Client: My target is a bacterial toxin of the RelE/ParE family, from a type II toxin-antitoxin system, or possibly one domain of it.

Target: MSYRAEYTPLFGSNLIRYAGLRGRIFRRVKRVLENPYHNTERLGHEPGQANLRGCRSARIDRNFRLVFVICEECRAVPECEYCFCEGLPDQTVVFLTVGTHERAYALRESEAEYDQ

Starting nanobody: QVQLVESGGGLVQAGGSLRLSCAASGFDISDYEMAWYRQAPGKEREWVAAIDTDGSLTKYADSVKGRFTISRDNAKNTVYLQMNSLKPEDTAVYYCYVARDGTYWGQGTQVTVSA

Structure prediction before any mutation:
């Protein structure tokens, strides 16, 4: 049974930024929704980096990553700063961002991070 | 095989207390955040409380904050939910939860709070 999808504004902005990869991005989104625990990585909090505990990533290719939360998982992680799952049911994935390895893991809530 | 087994549920009067336990097997809980959920008849399952890997950070749903305490004993591979000042609206089946390579739920333990 496929998971439901939600998308943050940052994810939408990055779809525009990476328009040439949109087909590849949505193929991976589809695979994540089929099973978001398969071939995905639990993220952590490395010193000097954004706190990504409660988030997961999926490879699109060697350099590009999807970053997302699974609502039943991120609710279970008290430290998760990006659990935008209030009011959403279990079996929902919220896609937080897409980008290169370095940019995707520098996740921020502010629009100041968006590129034009 | 990952298994979560809840216990400690029962019938209690409003204002009373219960302590639920979740015994885990097949994995080491010290590597994972853990949570309690509950489901009342005819309602969707709702998140209750969460605890990080070493117990230093906890989070609670507004409806239980100040009354329930989640804790863990990693040496015993067990998570607890201390429920105080129980109300009839706390009546539900309580489930322990972990995410690993999939979602894992216990069988649930019934908590019934009478007026």
């Amino acid at each position: 049974m496929s998971y439901r999808a939600e998308y943050t504004p940052l994810f939408g902005s990055n779809l525009i930024r990476y328009a040439g990869l949109r087909g590849r991005i949505f193929r991976r989104v589809k695979r994540v929704l089929e099973n978001p625990y398969h071939n995905t990585e639990r993220l952590g909090h490395e010193p000097g980096q954004a706190n990504l505990r409660g988030c997961r990533s999926a490879r699109i290719d060697r350099n590009f990553r999807l970053v997302f939360v699974i609502c039943e998982e991120c609710r279970a992680v008290p430290e998760c700063e990006y659990c935008f799952c209030e009011g959403l049911p279990d079996q929902t994935v919220v896609f937080l961002t897409v980008g290169t390895h370095e940019r995707a893991y520098a996740l921020r809530e502010s629009e100041a991070e968006y590129d034009q | 095989q990952v298994q979560l087994v809840e216990s400690g549920g029962g019938l209690v009067q409003a204002g009373g207390s219960l302590r639920l336990s979740c015994a885990a097997s097949g994995f080491d809980i010290s590597d994972y955040e853990m949570a309690w959920y509950r489901q009342a008849p005819g309602k969707e399952r709702e998140w209750v409380a969460a605890i990080d890997t070493d117990g230093s950070l906890t989070k609670y749903a507004d409806s239980v904050k100040g009354r329930f305490t989640i804790s863990r004993d990693n040496a015993k591979n067990t998570v607890y939910l201390q429920m105080n000042s129980l109300k009839p609206e706390d009546t539900a089946v309580y489930y322990c939860y972990v995410a690993r390579d999939g979602t894992y739920w216990g069988q649930g333990t019934q908590v019934t709070v009478s007026a």

Where is the site?

Consultant: It spans the target's helical residues C71 to A76, the following loop through C80, and nearby Y37, R42, R56 and D90. Both chains are numbered sequentially, without antibody numbering. All structures and outcomes here are computed, not measured. Each variant is compared with its parent, the leading design at that point.

Client: What about K59→Y with D101→I? The binder's K59, in CDR2, rests on target P78, and D101, in CDR3, grazes target Y37.

Consultant: The variant is predicted to bind far worse, with no reliable placement on the target. A rigid ring may fit beside P78 less easily than flexible lysine, though losing the aspartate could also matter.

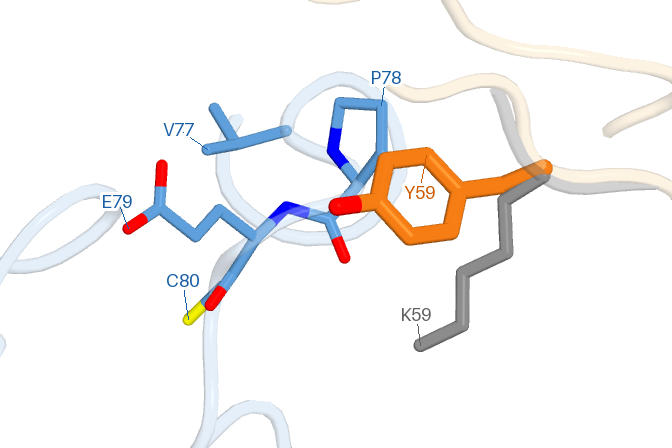
K59→Y overlaid on the parent's pose near target V77 to C80, with the old side chain gray, the new one orange and the target blue. These views use one predicted model apiece and draw its polar contacts as dashes; the text goes by what most predictions agree on, which may be fewer bonds.

Client: And T58→V with R100→G? T58, in CDR2, has no consistent target contact, while R100, in CDR3, hydrogen-bonds through its backbone to target R56.

Consultant: This pair comes out ahead in the prediction and becomes the parent. V58 still makes no lasting contact, glycine keeps the backbone bond, and the binder's E33 gains contact with target P78. That bond evidently needs no arginine side chain, but the contacts don't reveal which edit helps.

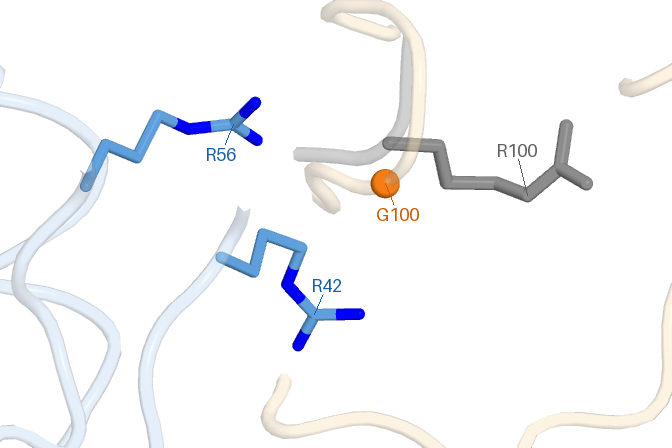
R100→G with target R42 and R56.

Client: Consider E33→G with A50→R. E33, in CDR1, forms salt bridges with target R42 and R53 and touches V77 and P78. A50, in CDR2, meets target A76 and P78.

Consultant: They are predicted to weaken binding greatly, and the complex becomes uncertain. Glycine gives up the charge pairing, while arginine probably crowds a spot suited to a methyl group. Either could be enough.

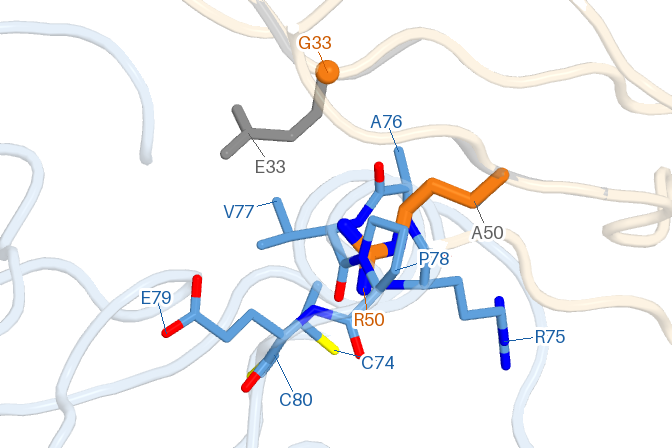
A50→R and E33→G overlaid on the parent's pose beside target C74 to C80.

Client: What about L57→K with K59→W? In CDR2, L57 lies against target P78 and E79, and K59 touches P78 and hydrogen-bonds to its backbone.

Consultant: The variant is far inferior by the score and has no dependable pose. Lysine might seem a partner for E79, but leucine probably covers the proline ring better, and tryptophan may be too bulky to replace K59.

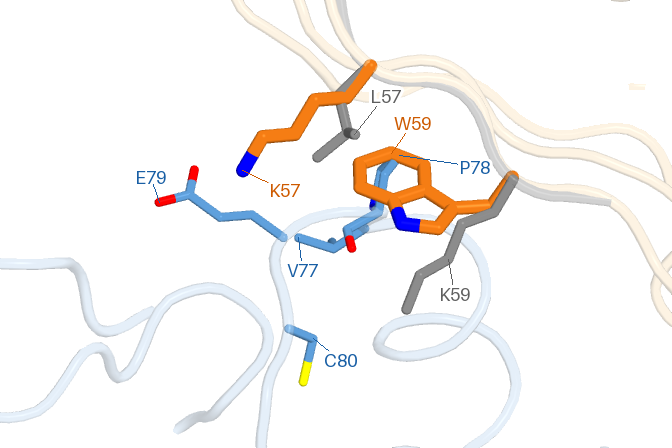
K59→W and L57→K overlaid on the parent's pose near target V77 to C80.

Client: How about E33→Y with Y97→H? E33 pairs with the target arginines. Y97, in CDR3, hydrogen-bonds to target Y37 and lies across E72, E73 and A76.

Consultant: That falls far behind in the prediction, with no convincing docking. Tyrosine removes the negative charge facing the arginines, and the smaller, more polar histidine may cover the helix poorly. Their effects can't be separated.

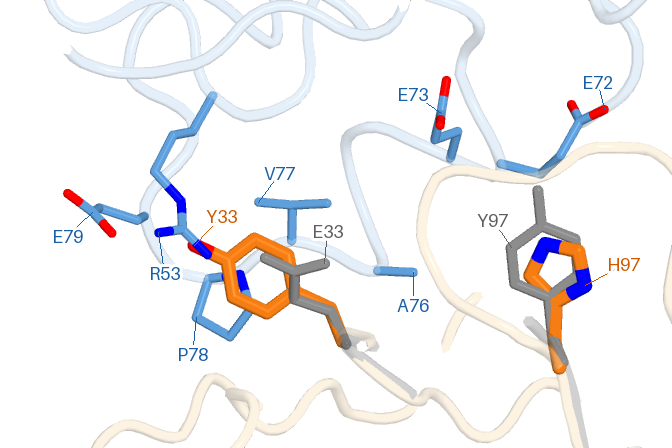
E33→Y and Y97→H overlaid on the parent's pose near target R53, E72, E73 and A76 to E79.

Client: And Y97→F with G100→R? Y97 has that hydrogen bond and helix contact, and G100 has the backbone bond to target R56.

Consultant: The variant is predicted to bind better, so both edits carry forward. F97 keeps the contacts with target E72, E73 and A76 without the bond to Y37, R100 keeps the backbone bond, and the binder's T103 now reaches E72. The ring seems to matter more than its hydroxyl, although the restored arginine may contribute.

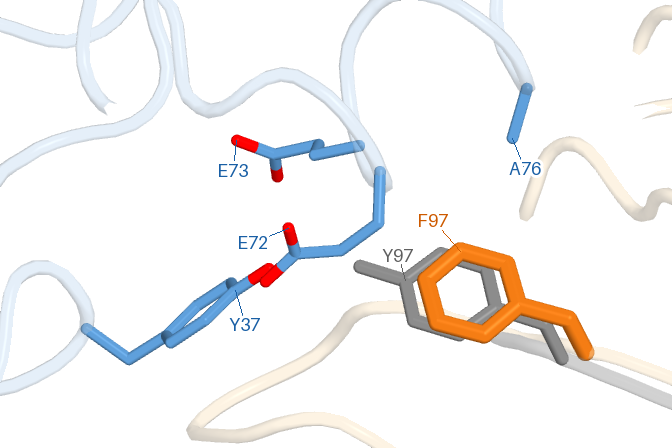
Y97→F with target Y37, E72, E73 and A76.

Client: What of Y32→L with R100→S? Y32, in CDR1, leans on target R42, and R100 bonds to R56.

Consultant: Predicted binding is about the same, so the parent stays. Leucine only brushes R42, while serine preserves the backbone bond. This suggests the Y32 ring is dispensable and position 100 works mainly through its main chain.

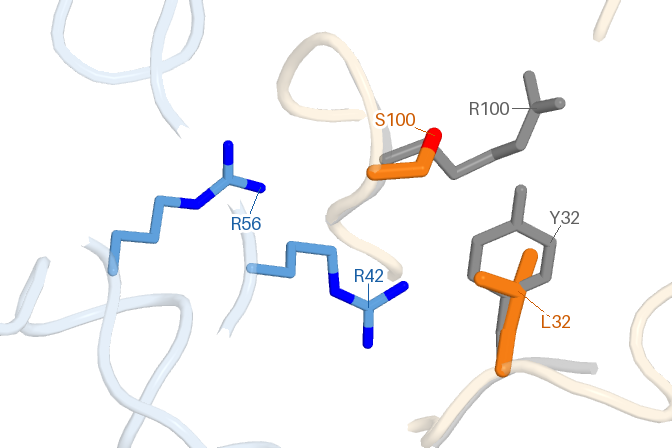
R100→S and Y32→L with target R42 and R56.

Client: Take A35→V with D101→N. A35, in CDR1, sits against target A76, and D101 skims target Y37.

Consultant: Predicted binding is much worse, and no trustworthy pose emerges. Two alanines meeting may leave no room for valine's branches. The lost charge at 101 is another possible cause.

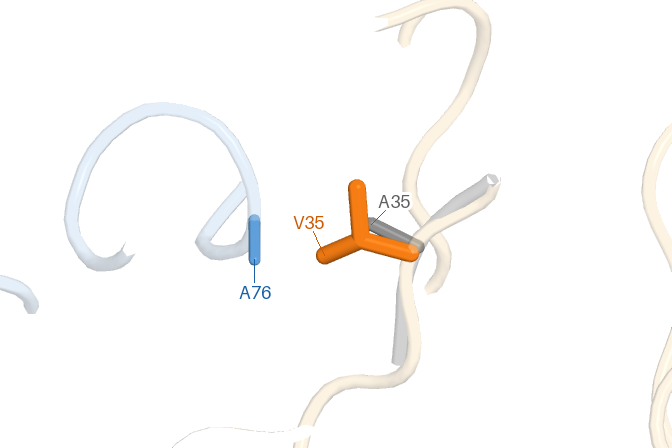
A35→V overlaid on the parent's pose beside target A76.

Client: What about L57→Y with K59→Y? Both original residues touch target P78, and L57 also reaches E79.

Consultant: By the score this is far inferior, with the binder's position unresolved. Aromatic rings often stack well on proline, but this protruding loop may lack room for them.

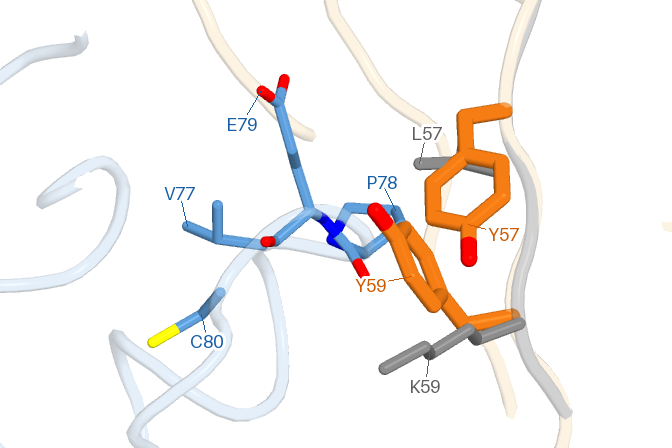
K59→Y and L57→Y overlaid on the parent's pose near target V77 to C80.

Client: And M34→I with L57→P? M34, in CDR1, has only a glancing contact with target A76, while L57 covers P78 and E79.

Consultant: The pair is predicted to weaken binding sharply, leaving no credible arrangement. Proline shortens the side chain and may distort CDR2. Position 34 usually points into a nanobody's core, so isoleucine could act indirectly.

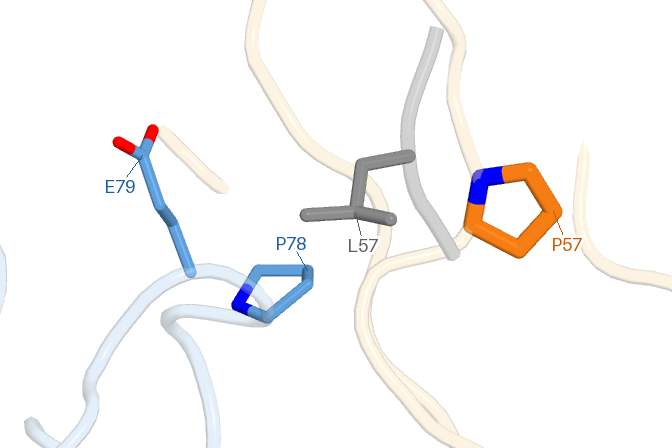
L57→P overlaid on the parent's pose beside target P78 and E79.

Client: How does V58→L with F97→E fare? V58 now grazes target P78, and F97 covers E72, E73 and A76.

Consultant: It comes out far behind in the prediction, without a well-defined complex. Swapping a ring for an acid beside two target glutamates plausibly loses packing and adds repulsion. Leucine's share is unknown.

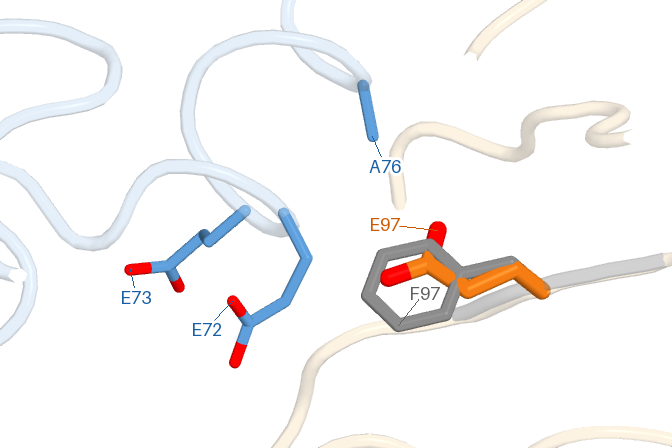
F97→E overlaid on the parent's pose near target E72, E73 and A76.

Client: What about A50→Q with V58→W? A50 meets target A76 and P78, and V58 is at the edge of P78.

Consultant: This variant is predicted to bind far worse and cannot be placed reliably. Like arginine, glutamine may overfill the space at 50, though a large tryptophan could also disturb CDR2.

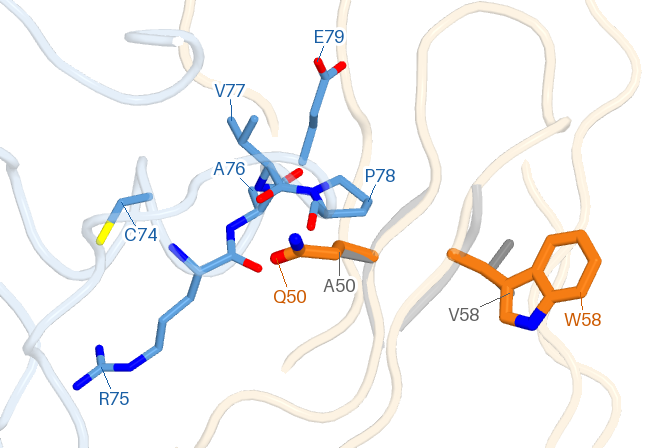
A50→Q and V58→W overlaid on the parent's pose beside target C74 to E79.

Client: And A35→V with D101→Q? Again, A35 faces target A76 and D101 lightly touches target Y37.

Consultant: The result is far inferior by the score, and the pose is uncertain. Crowding by valine would explain both A35→V variants. However, each also removes D101, as does the K59→Y and D101→I pair, so the aspartate may matter more than its faint contact suggests.

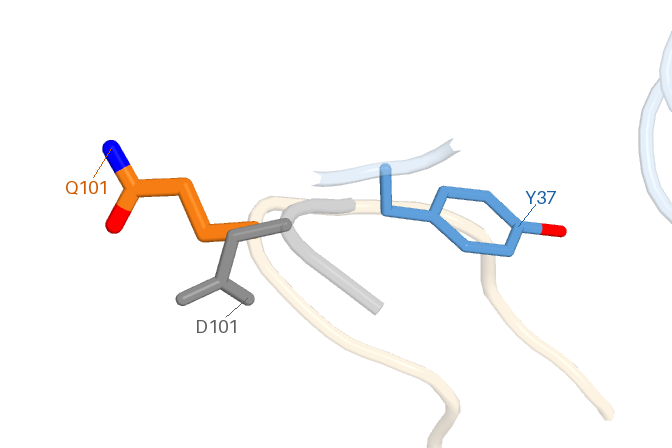
D101→Q overlaid on the parent's pose beside target Y37.

Client: Consider G102→A with T103→P, both in CDR3. G102 brushes target Y37, and T103 contacts Y37 and E72.

Consultant: Together they are predicted to strengthen binding, giving a new parent. A102 still only brushes Y37, and P103 keeps Y37 but gives up E72. The binder's framework residue W105 now meets target E72 and D90. Both edits restrict backbone motion, which may settle CDR3 and help seat the tryptophan.

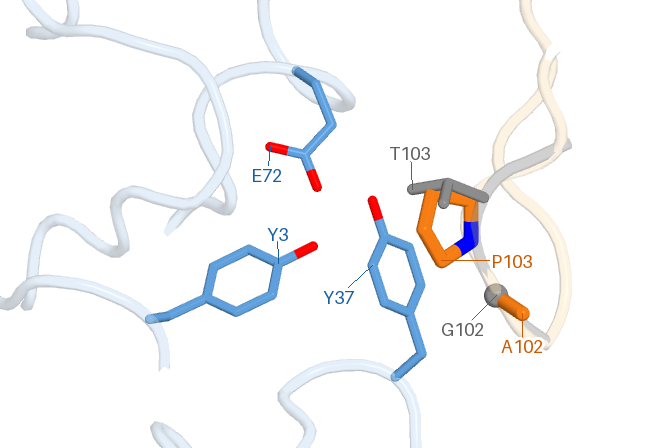
T103→P and G102→A with target Y3, Y37 and E72.

Client: What about M34→K with P103→I? M34 skims target A76, and P103 rests against target Y37.

Consultant: The prediction puts it far behind, with no settled pose. Lysine may bury a charge in the nanobody's core, and isoleucine lacks proline's backbone restraint. Either might misalign the binding loops.

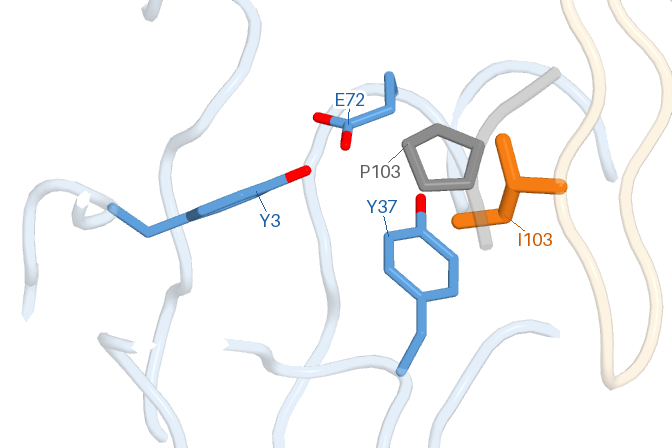
P103→I overlaid on the parent's pose near target Y3, Y37 and E72.

Client: And E33→N with I51→W? In this parent, E33 forms a salt bridge with target R42 and touches V77 and P78. I51, in CDR2, grazes A76 and P78.

Consultant: This is predicted to bind worse, though it still docks. N33 keeps V77 and hydrogen-bonds to the backbone of A76, but loses the salt bridge and the P78 contact. W51 stays as peripheral as isoleucine. The new bond probably doesn't make up for the lost charge pair, though tryptophan may share the blame.

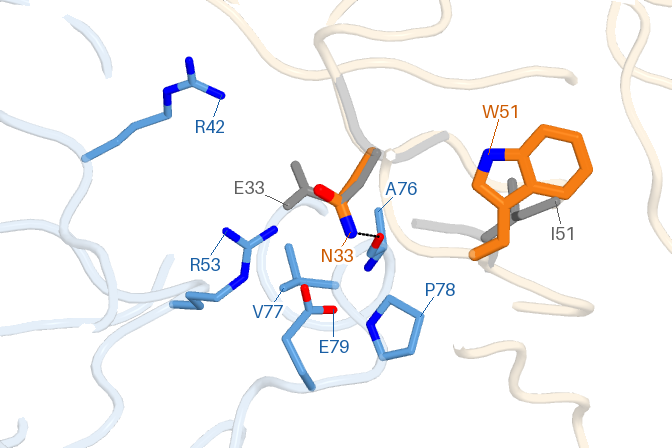
E33→N and I51→W with target R42, R53 and A76 to E79.

Client: How about L57→V with F97→D? L57 contacts target P78 and E79, and F97 contacts E72, E73 and A76.

Consultant: Binding is predicted to weaken greatly, and the docking is unreliable. Aspartate, like glutamate, would bring negative charge to an acidic helix, while valine may be too short to cover P78.

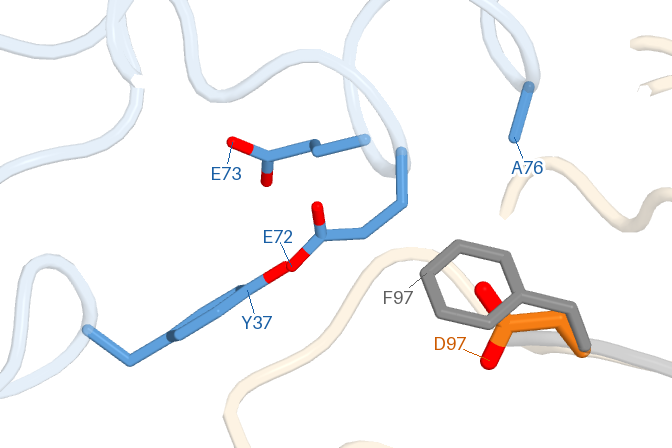
F97→D overlaid on the parent's pose near target Y37, E72, E73 and A76.

Client: And A99→L with R100→D? A99, in CDR3, sits against target Y37 and E73, and R100 has its backbone bond to R56.

Consultant: The variant is far inferior by the score, with no firm placement. Since position 100 accommodates glycine and serine, crowding by leucine is the likelier cause, but an acid at 100 is never tested alone.

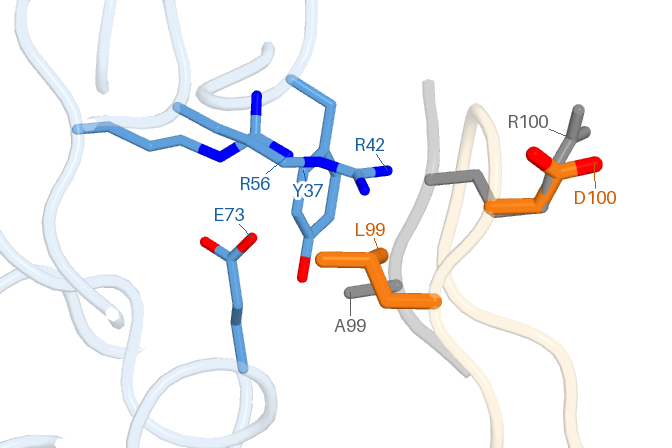
A99→L and R100→D with target Y37, R42, R56 and E73.

Client: Which design leads overall?

Consultant: The one carrying T58→V, Y97→F, G102→A and T103→P, with R100 restored. It is predicted to bind far better than the start, and its modelled interface is confident.

Final design: QVQLVESGGGLVQAGGSLRLSCAASGFDISDYEMAWYRQAPGKEREWVAAIDTDGSLVKYADSVKGRFTISRDNAKNTVYLQMNSLKPEDTAVYYCFVARDAPYWGQGTQVTVSA

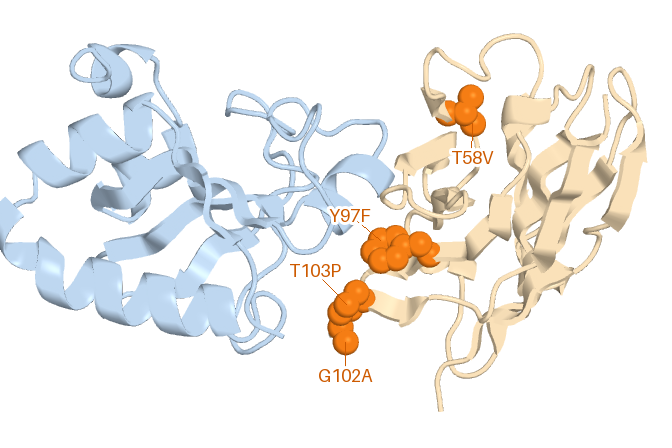
The final complex, with the target pale blue, the binder pale orange and side chains that differ from the start as orange spheres.

Client: So what does this target want from a binder?

Consultant: The predictions favor a close fit along its helix and the loop around P78. On the binder, that means an uncharged ring such as F97 over target E72, E73 and A76, and small residues at 35, 50 and 99. They favor E33 opposite target R42, L57 and K59 alongside D52 around P78, and a restrained CDR3 with A102 and P103 near target Y37. Position 100 bonds to target R56 through its backbone and accepts several side chains.

The framework also carries the modelled interface. The binder's Y37 and W47 hydrogen-bond to the backbones of target E72 and R75, its R45 pairs with target D90, and its W105 touches E72 and D90.

The predictions disfavor acids at 97, larger residues in place of those snug alanines, aromatics at 59, and replacing E33, L57, M34 or D101. Because every edit comes paired with another, these preferences remain inferences.